# Mutating an antibody Fv against a four-helix bundle protein

A helical surface that mixes acidic, basic and nonpolar side chains poses a twofold problem: a binder must cover the nonpolar patches while leaving nearby charges paired or exposed to water. Here that surface belonged to a four-helix bundle protein from Cytophagales, possibly one domain of a larger protein.

Target sequence: MDNAMEDTVNEFWVLEPGAVYEQKPNAILDKSFAFAIRIIKLHKWLHKKHIDIAPLAKQVLRSGTSIGANAEEADAAFTKKEFASKLGISLKEAKETRYWLRLLHATEYIDEAMFTSLHTDTNELMRLLIAILKTTRESLR

Starting Fv: VH: EVKLVESGGGLVKPGGSLKLSCTASGITDNTQKMSWVRQIPEKRLEWVASIFYIGTTYYPDSVKGRFTISRDNVRNILYLQMSSLRSEDTALYYCARETAFAYWGQGTLVTVSS VL: DIVMTQAAFSNPVTLGTSASISCRSTKSLAYSPDLQGLYWYLQKPGQSPQLLIYQATNRFSGVPDRFSSSGSGTDFTLRISRVEAEDVGVYYCAQDYNLTVTFGGGTKLEIK

Modelled complex:
């Protein structure tokens, strides 16, 4: 049996039809993993410096690491519909993470430099997820 | 205080090679994306390469296959290995940190001339 | 492939008055209303670029509130209220749409 399922999943990871700047087909997997590392460090920092906000820090940890976890599940999808469903969850988690970061910044638990850094990375993930989902959903019509 | 210092620039003939370095100090979080951006004197800025903490790299087509970005996460050193250099690679090369290019070094000059 | 266009010079301004710098892209930079991959940098004479505005409307840490950015999609404007002598330099816009970064050609701010 050839690797037809593996090739099909690789075809799902398309940012825009005909436009490829990525040197690897799994850019979302790599970027979301790197982001998860940053979120874990944020959680440790909040726990050390601001134990009073620990319940919210736990939410940021869950949502921020779930972006990559759901993208990994999408990588196992057999159909475009299944792939879009799992990546949709990744996007939802990224939006939730952005909300928590904005709230932490607005309440002065994180400073502007820390917020800018994480906010920019979260938005990069969201833009990539939106682009891939748009392409996938358009091809399902 | 985050400080980025580039080194390794110089004069090289077309077809030659050169390796740039960027040292970072004042870093409390070494997981940030690092990039090289170049500037032809009094002309536009051009993104050259980026590398994530986990080693994933990105290049524009203009340098792909000729330039290799790498990083040493323990020492906080960023590298750019340039080969098959051309006259159009002559520029001031900046080290930049974070996705938004929030921090820049002072640059190191690379001159490619026969 | 996304070209960022800026005029090479702003209209000269008197100290204490406002200046505007325009930037246009060949493709919309908005993935959604609140996700626009546009950045503004200032390069003062003899210095490295410094970040002013990230993601279209957000001021970077330490940037005075007299700097602001507006616009969306393909047309963006950086406004500087009450221009000071230290604002002299070249202003660059940049985009990071589709995993690549391209810069505008820069706009030199001149004081009368």
């Amino acid at each position: 049996m050839d690797n037809a399922m593996e090739d099909t999943v690789n075809e799902f990871w398309v940012l825009e039809p005909g436009a490829v700047y990525e040197q690897k087909p799994n850019a979302i997997l790599d970027k979301s993993f790197a982001f998860a590392i940053r979120i874990i460090k944020l959680h440790k920092w909040l726990h050390k410096k601001h134990i009073d906000i620990a319940p919210l820090a736990k939410q940021v940890l869950r949502s921020g690491t779930s972006i990559g976890a759901n993208a990994e599940e999408a990588d196992a999808a057999f159909t475009k519909k299944e792939f879009a469903s799992k990546l949709g969850i990744s996007l939802k988690e990224a939006k939730e993470t952005r909300y928590w970061l904005r709230l932490l910044h607005a309440t002065e638990y994180i400073d502007e430099a820390m917020f800018t850094s994480l906010h920019t990375d979260t938005n990069e993930l969201m833009r990539l997820l939106i682009a891939i989902l748009k392409t996938t959903r358009e091809s399902l019509r | 205080e985050v400080k980025l210092v580039e080194s390794g620039g110089g004069l090289v003939k077309p077809g030659g090679s050169l390796k740039l370095s960027c040292t970072a100090s004042g870093i409390t979080d070494n997981t940030q994306k690092m990039s090289w951006v170049r500037q032809i004197p009094e002309k536009r800025l051009e993104w050259v390469a980026s590398i994530f903490y986990i080693g994933t790299t990105y290049y524009p087509d203009s340098v792909k296959g000729r330039f290799t970005i790498s990083r040493d996460n323990v020492r906080n050193i960023l590298y750019l290995q340039m080969s098959s250099l051309r006259s159009e690679d002559t520029a001031l090369y900046y080290c930049a940190r974070e996705t938004a290019f929030a921090y820049w070094g002072q640059g190191t000059l690379v001159t490619v001339s026969s | 492939d996304i070209v960022m266009t800026q005029a090479a010079f702003s209209n000269p301004v008197t100290l204490g008055t406002s200046a505007s710098i325009s930037c246009r892209s060949t493709k919309s930079l908005a993935y959604s209303p609140d996700l626009q991959g546009l950045y503004w940098y200032l390069q003062k004479p003899g210095q490295s670029p410094q970040l002013l505005i990230y993601q279209a409307t957000n001021r970077f840490s330490g940037v005075p509130d007299r700097f602001s950015s507006s616009g969306s999609g393909t047309d963006f404007t950086l406004r500087i209220s009450r221009v000071e002598a230290e604002d002299v330099g070249v202003y660059y816009c940049a985009q990071d749409y589709n995993l690549t970064v391209t810069f505008g050609g820069g706009t030199k701010l001149e004081i009368k």

All structures and changes in binding came from computation, not experiment. HC and LC denote the binder's heavy and light chains, each numbered sequentially rather than by an antibody scheme. Each step was compared with the current lead, initially the starting Fv.

## Step 1. LC Leu35Gly

LC Leu35Gly, in CDR-L1, ranked worse and was dropped. The leucine had rested against target Asn123, Met126 and Arg127, whereas the variant could not be placed reliably. Glycine removes the side chain and loosens the backbone, either of which could explain the loss.

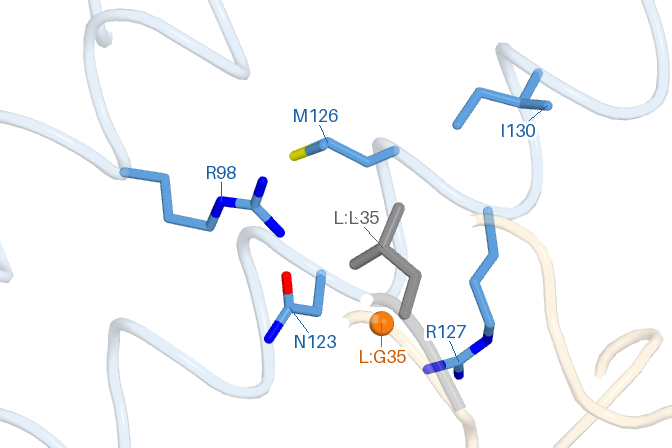
LC Leu35Gly near target Asn123, Met126 and Arg127, with the old side chain in gray, the new in orange and target residues in blue, as in all close-ups. Here and below, any dashes link polar atoms that lie close in one sampled model; the discussion ignores those that don't recur across predictions.

## Step 2. HC Glu98Leu

HC Glu98Leu, in CDR-H3, was expected to hurt binding and was not kept. Glutamate had only grazed target Ser117, while leucine lay against it, and LC Leu99 gained contact with target Lys31. These added contacts did not explain the decline, though leucine may be a poor neighbor for a hydroxyl.

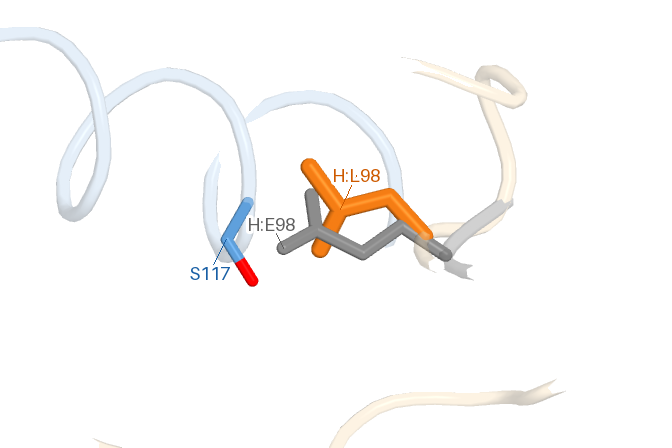
HC Glu98Leu beside target Ser117.

## Step 3. LC Asn98Glu

LC Asn98Glu, in CDR-L3, ranked about level with the current lead, which was retained. A hydrogen bond to target Glu16 gave way to two neighboring negative charges, while HC Tyr58 gained contact with target Ala27. The tolerance suggested that this bond contributed little.

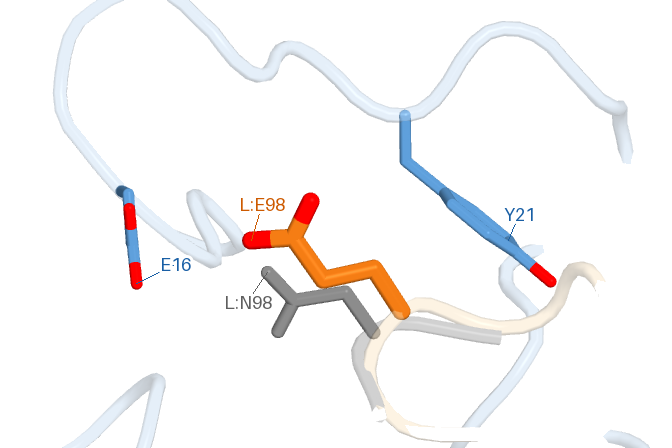
LC Asn98Glu with target Glu16 and Tyr21.

## Step 4. HC Thr56Glu

HC Thr56Glu, in CDR-H2, left predicted binding essentially unchanged and was not adopted. Threonine had hydrogen-bonded to target Asp30; glutamate kept the contact but substituted a like charge for the bond. Solvent screening, or a new contact between HC Glu98 and target Ser117, may have offset the cost.

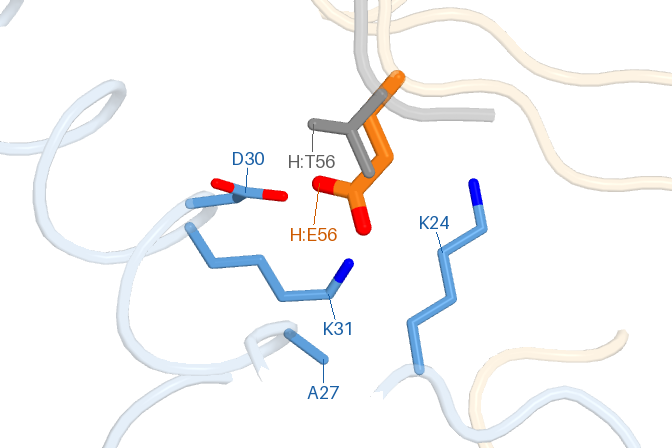
HC Thr56Glu near target Asp30 and Lys31.

## Step 5. LC Asp34Tyr

LC Asp34Tyr, in CDR-L1, ranked far worse and was discarded. Aspartate had formed a salt bridge with target Arg98, and with tyrosine no dependable binding mode emerged. A bulky neutral ring cannot replace that charge pairing, which probably helped anchor the loop.

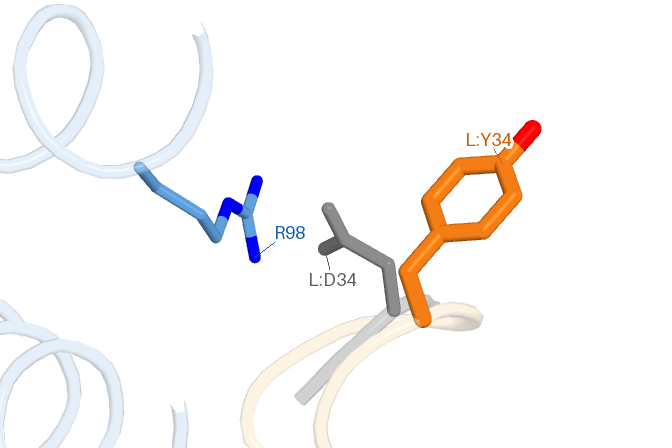
LC Asp34Tyr near target Arg98, with the variant laid onto the earlier design's pose.

## Step 6. LC Tyr31Arg

LC Tyr31Arg, also in CDR-L1, was expected to hurt greatly, so the current lead stood. The tyrosine had covered target Arg127, Ile130 and Ala131; the variant's position on the target was uncertain. Arginine plausibly suited neither the nonpolar patch nor the positive charge beside it.

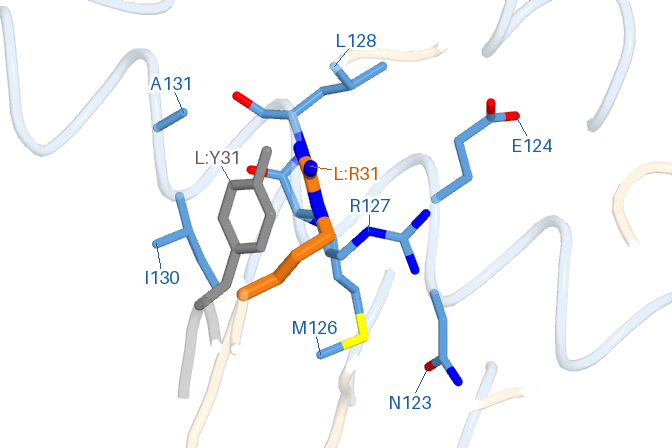
LC Tyr31Arg near target Arg127, Ile130 and Ala131, superposed on the earlier design's pose.

## Step 7. HC Tyr53Trp

HC Tyr53Trp, in CDR-H2, ranked far below the current lead and was set aside. Tyrosine had lain against target Ile37, but tryptophan yielded no trustworthy complex. Since both are aromatic, the larger ring or the missing hydroxyl may have been responsible.

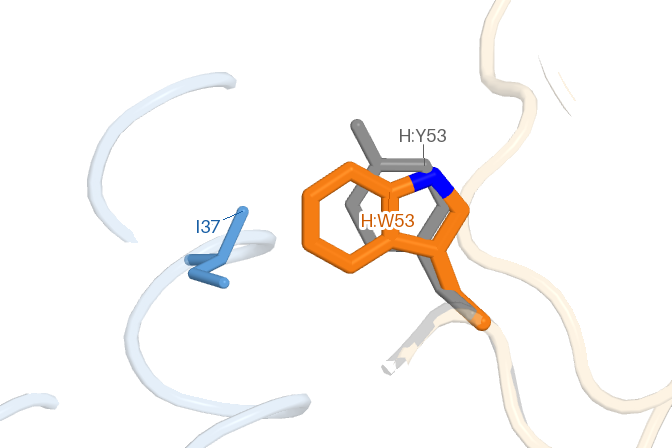
HC Tyr53Trp beside target Ile37.

## Step 8. LC Ser61Pro

LC Ser61Pro, in CDR-L2, made no appreciable difference to the ranking and was not kept. Both residues touched target Glu112, and LC Leu99 gained contact with target Lys31. The position apparently needed neither a hydroxyl nor a flexible backbone.

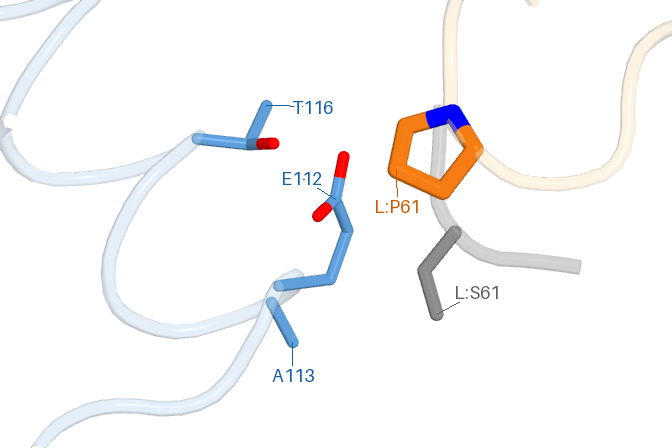
LC Ser61Pro with target Glu112, Ala113 and Thr116.

## Step 9. HC Phe52Glu

HC Phe52Glu, in CDR-H2, ranked far better and became the current lead. Phenylalanine had merely leaned on target Lys31, whereas glutamate formed a salt bridge with it. HC Glu98 also gained contact with target Ser117, and LC Leu99 with target Lys31. Both contacts had appeared in neutral steps, so the charge pairing was the likelier cause.

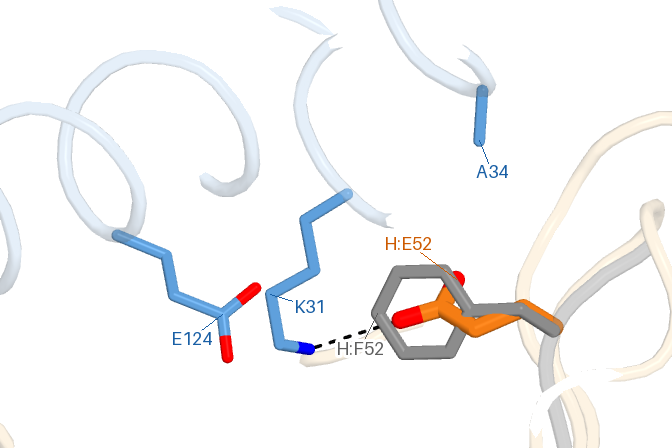
HC Phe52Glu with target Lys31, Ala34 and Glu124.

## Step 10. HC Thr31Ile + LC Lys27Phe + LC Gln55Asn + LC Asn98Ile

HC Thr31Ile + LC Lys27Phe + LC Gln55Asn + LC Asn98Ile was expected to hurt severely, and none was carried forward. In the current lead, HC Thr31 (CDR-H1) hydrogen-bonded to target Arg38, and LC Lys27 (CDR-L1) paired with target Glu16. LC Gln55 (CDR-L2) bonded to target Asn123 and the Thr120 backbone, while LC Asn98 touched target Tyr21.

The variant had no reliable placement. Removing polar groups and shortening the glutamine could have broken these bonds, but no single mutation could be blamed.

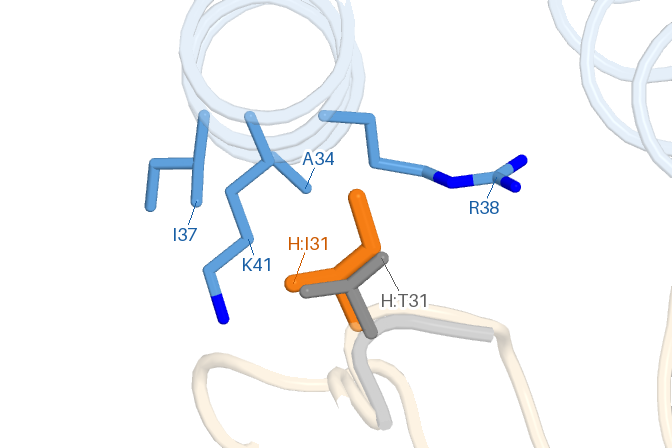
HC Thr31Ile near target Arg38 and Lys41, with the variant laid onto the earlier design's pose.

## Step 11. LC Gly37Glu

LC Gly37Glu, in CDR-L1, ranked much the same and was not adopted. Glutamate reached target Arg127, which glycine had only skimmed, but also approached the like charge of target Glu124. LC Tyr97 gained a backbone hydrogen bond to target Arg127 and lost its bond to target Glu16. Salt bridges from HC Lys33 to target Glu124 and from LC Asp96 to target Arg127 disappeared, so gains and losses seemingly cancelled.

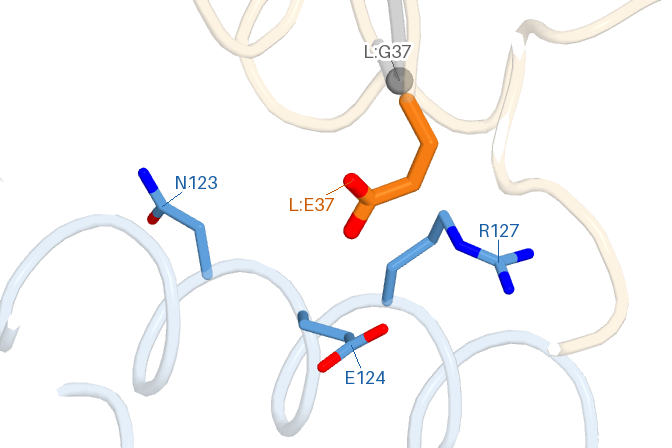
LC Gly37Glu with target Asn123, Glu124 and Arg127.

## Step 12. HC Thr31Asn

HC Thr31Asn, in CDR-H1, ranked worse, leaving the current lead in place. Asparagine still touched target Arg38 but lost threonine's hydrogen bond to it and the contact with target Lys41. Polarity alone seemed insufficient; the placement of the hydroxyl probably mattered.

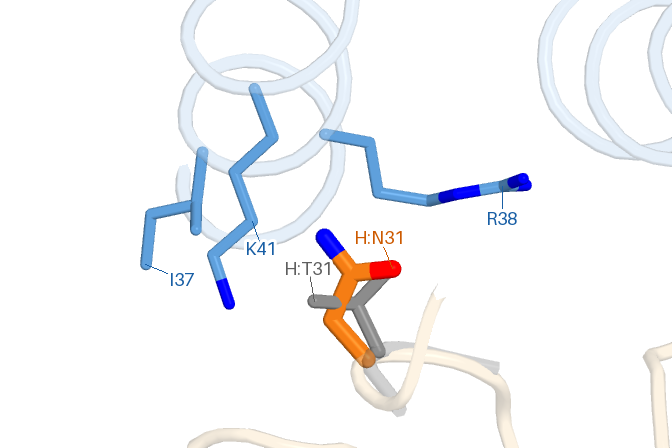
HC Thr31Asn with target Ile37, Arg38 and Lys41.

## Step 13. HC Ile54Arg

HC Ile54Arg, in CDR-H2, was expected to help and joined the current lead. Isoleucine had contacted target Asp30, Phe33 and Ala34. Arginine gave up Ala34, kept the others and added a backbone hydrogen bond to Asp30. Its charge may have suited that acidic neighbor, although no salt bridge appeared.

Contacts in CDR-H1 also shifted, toward target Ala34, Ile37 and Arg38 and away from Lys41, and HC Lys33 lost its bridge to target Glu124. The benefit may therefore have been partly indirect.

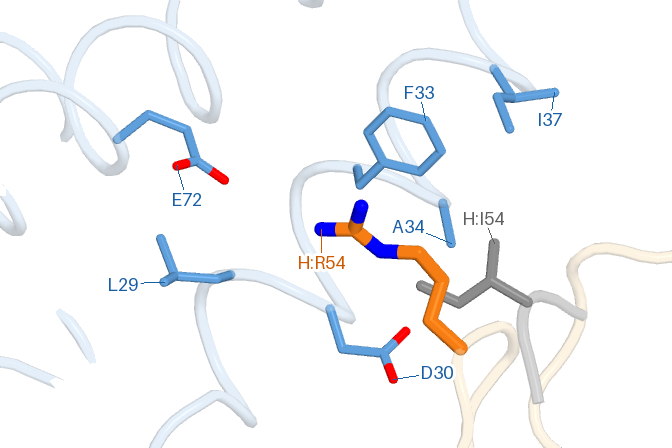
HC Ile54Arg with target Asp30, Phe33 and Ala34.

## Step 14. HC Gln32His + HC Thr56Ser + LC Tyr54Ala + LC Asn98Val

HC Gln32His + HC Thr56Ser + LC Tyr54Ala + LC Asn98Val ranked better, and all four were carried forward. HC His32 (CDR-H1) stayed against target Arg38 but lacked glutamine's bond to target Ser117. HC Ser56 kept its bonds to target Asp30, traded contact with target Lys24 for Ala27, and bonded to the target Pro25 backbone. In the framework, LC Ala54 gave up tyrosine's close contact with target Thr116 and its bond to His119. LC Val98, like asparagine, only brushed the target.

Elsewhere, HC Lys33 regained its bridge to target Glu124 and HC Arg54 bonded to the target Leu29 backbone, while LC Lys27 lost its bridge to target Glu16. The smaller serine may have let CDR-H2 settle closer, but individual contributions could not be separated.

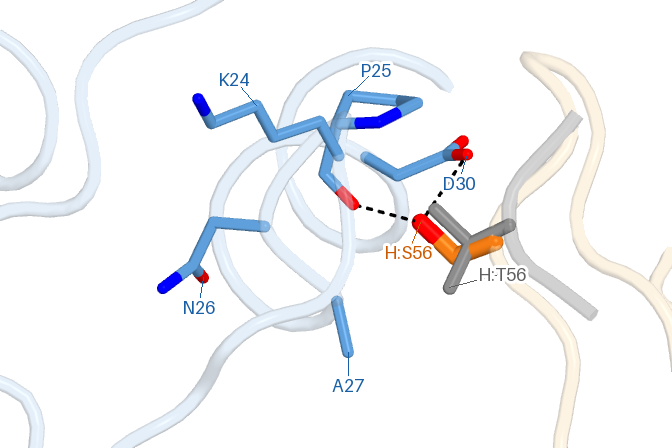
HC Thr56Ser with target Pro25, Ala27 and Asp30.

## Step 15. HC Tyr58Asn

HC Tyr58Asn, in CDR-H2, was expected neither to help nor to hurt, and tyrosine was retained. Its ring had touched target Ala27 and Lys31, whereas asparagine made no lasting contact. Hydrogen bonds from HC Ser56 to target Pro25 and HC Glu98 to target Ser117 also vanished, while HC Thr31 regained target Ala34. The lost contacts appeared dispensable.

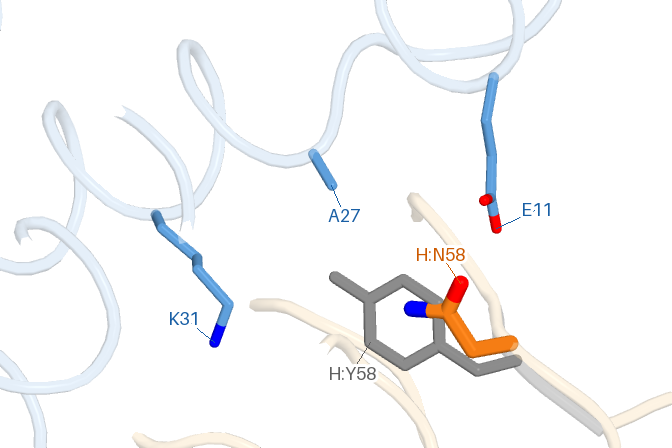
HC Tyr58Asn with target Ala27 and Lys31.

## Step 16. HC Gly55Asp + LC Leu35Asn + LC Gly37His + LC Tyr97Thr

HC Gly55Asp + LC Leu35Asn + LC Gly37His + LC Tyr97Thr ranked far worse and was discarded. HC Gly55 (CDR-H2) and LC Tyr97 (CDR-L3) had made backbone hydrogen bonds to target Asp30 and Arg127, respectively. LC Leu35 had covered target Met126 and its neighbors, with LC Gly37 at the edge of Arg127. No credible complex was obtained. Losing the leucine, as in step 1, or placing an acid beside Asp30 may have contributed, but neither was isolated here.

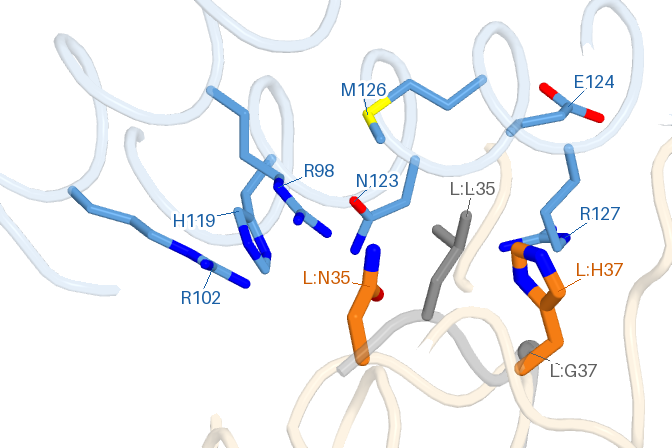
LC Leu35Asn and LC Gly37His near target Asn123, Met126 and Arg127, superposed on the earlier design's pose.

## The resulting design

The best design, from step 14, carried HC Gln32His + Phe52Glu + Ile54Arg + Thr56Ser and LC Tyr54Ala + Asn98Val. It ranked far better than the starting Fv, and its interface was predicted with confidence.

Final Fv: VH: EVKLVESGGGLVKPGGSLKLSCTASGITDNTHKMSWVRQIPEKRLEWVASIEYRGSTYYPDSVKGRFTISRDNVRNILYLQMSSLRSEDTALYYCARETAFAYWGQGTLVTVSS VL: DIVMTQAAFSNPVTLGTSASISCRSTKSLAYSPDLQGLYWYLQKPGQSPQLLIAQATNRFSGVPDRFSSSGSGTDFTLRISRVEAEDVGVYYCAQDYVLTVTFGGGTKLEIK

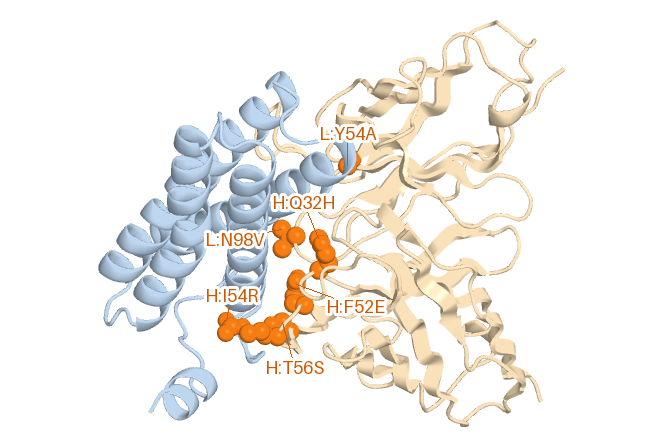
The final complex, with the target in pale blue, the binder in pale orange and side chains that differ from the start as orange spheres.

## What the predictions favor

On the heavy chain, the predictions favored an acid at HC 52 facing target Lys31, tyrosine at HC 53 against target Ile37, and arginine at HC 54 over target Asp30 and Phe33. Threonine suited HC 31 beside target Arg38, and glutamate was preferred to leucine at HC 98.

On the light chain, CDR-L1 appeared to anchor the interface: tyrosine at LC 31 against target Arg127 and Ile130, an acid at LC 34 for target Arg98 and Arg102, and leucine at LC 35 against target Met126. HC 56, HC 58, LC 37, LC 61 and LC 98 tolerated the single mutations tried, without gain.

Overall, the predictions favored pairing target Lys31 and Arg98 with acids while keeping the nonpolar patches covered. They argued against enlarging the ring at HC 53, putting a positive charge at LC 31, removing the acid at LC 34 or stripping the side chain from LC 35.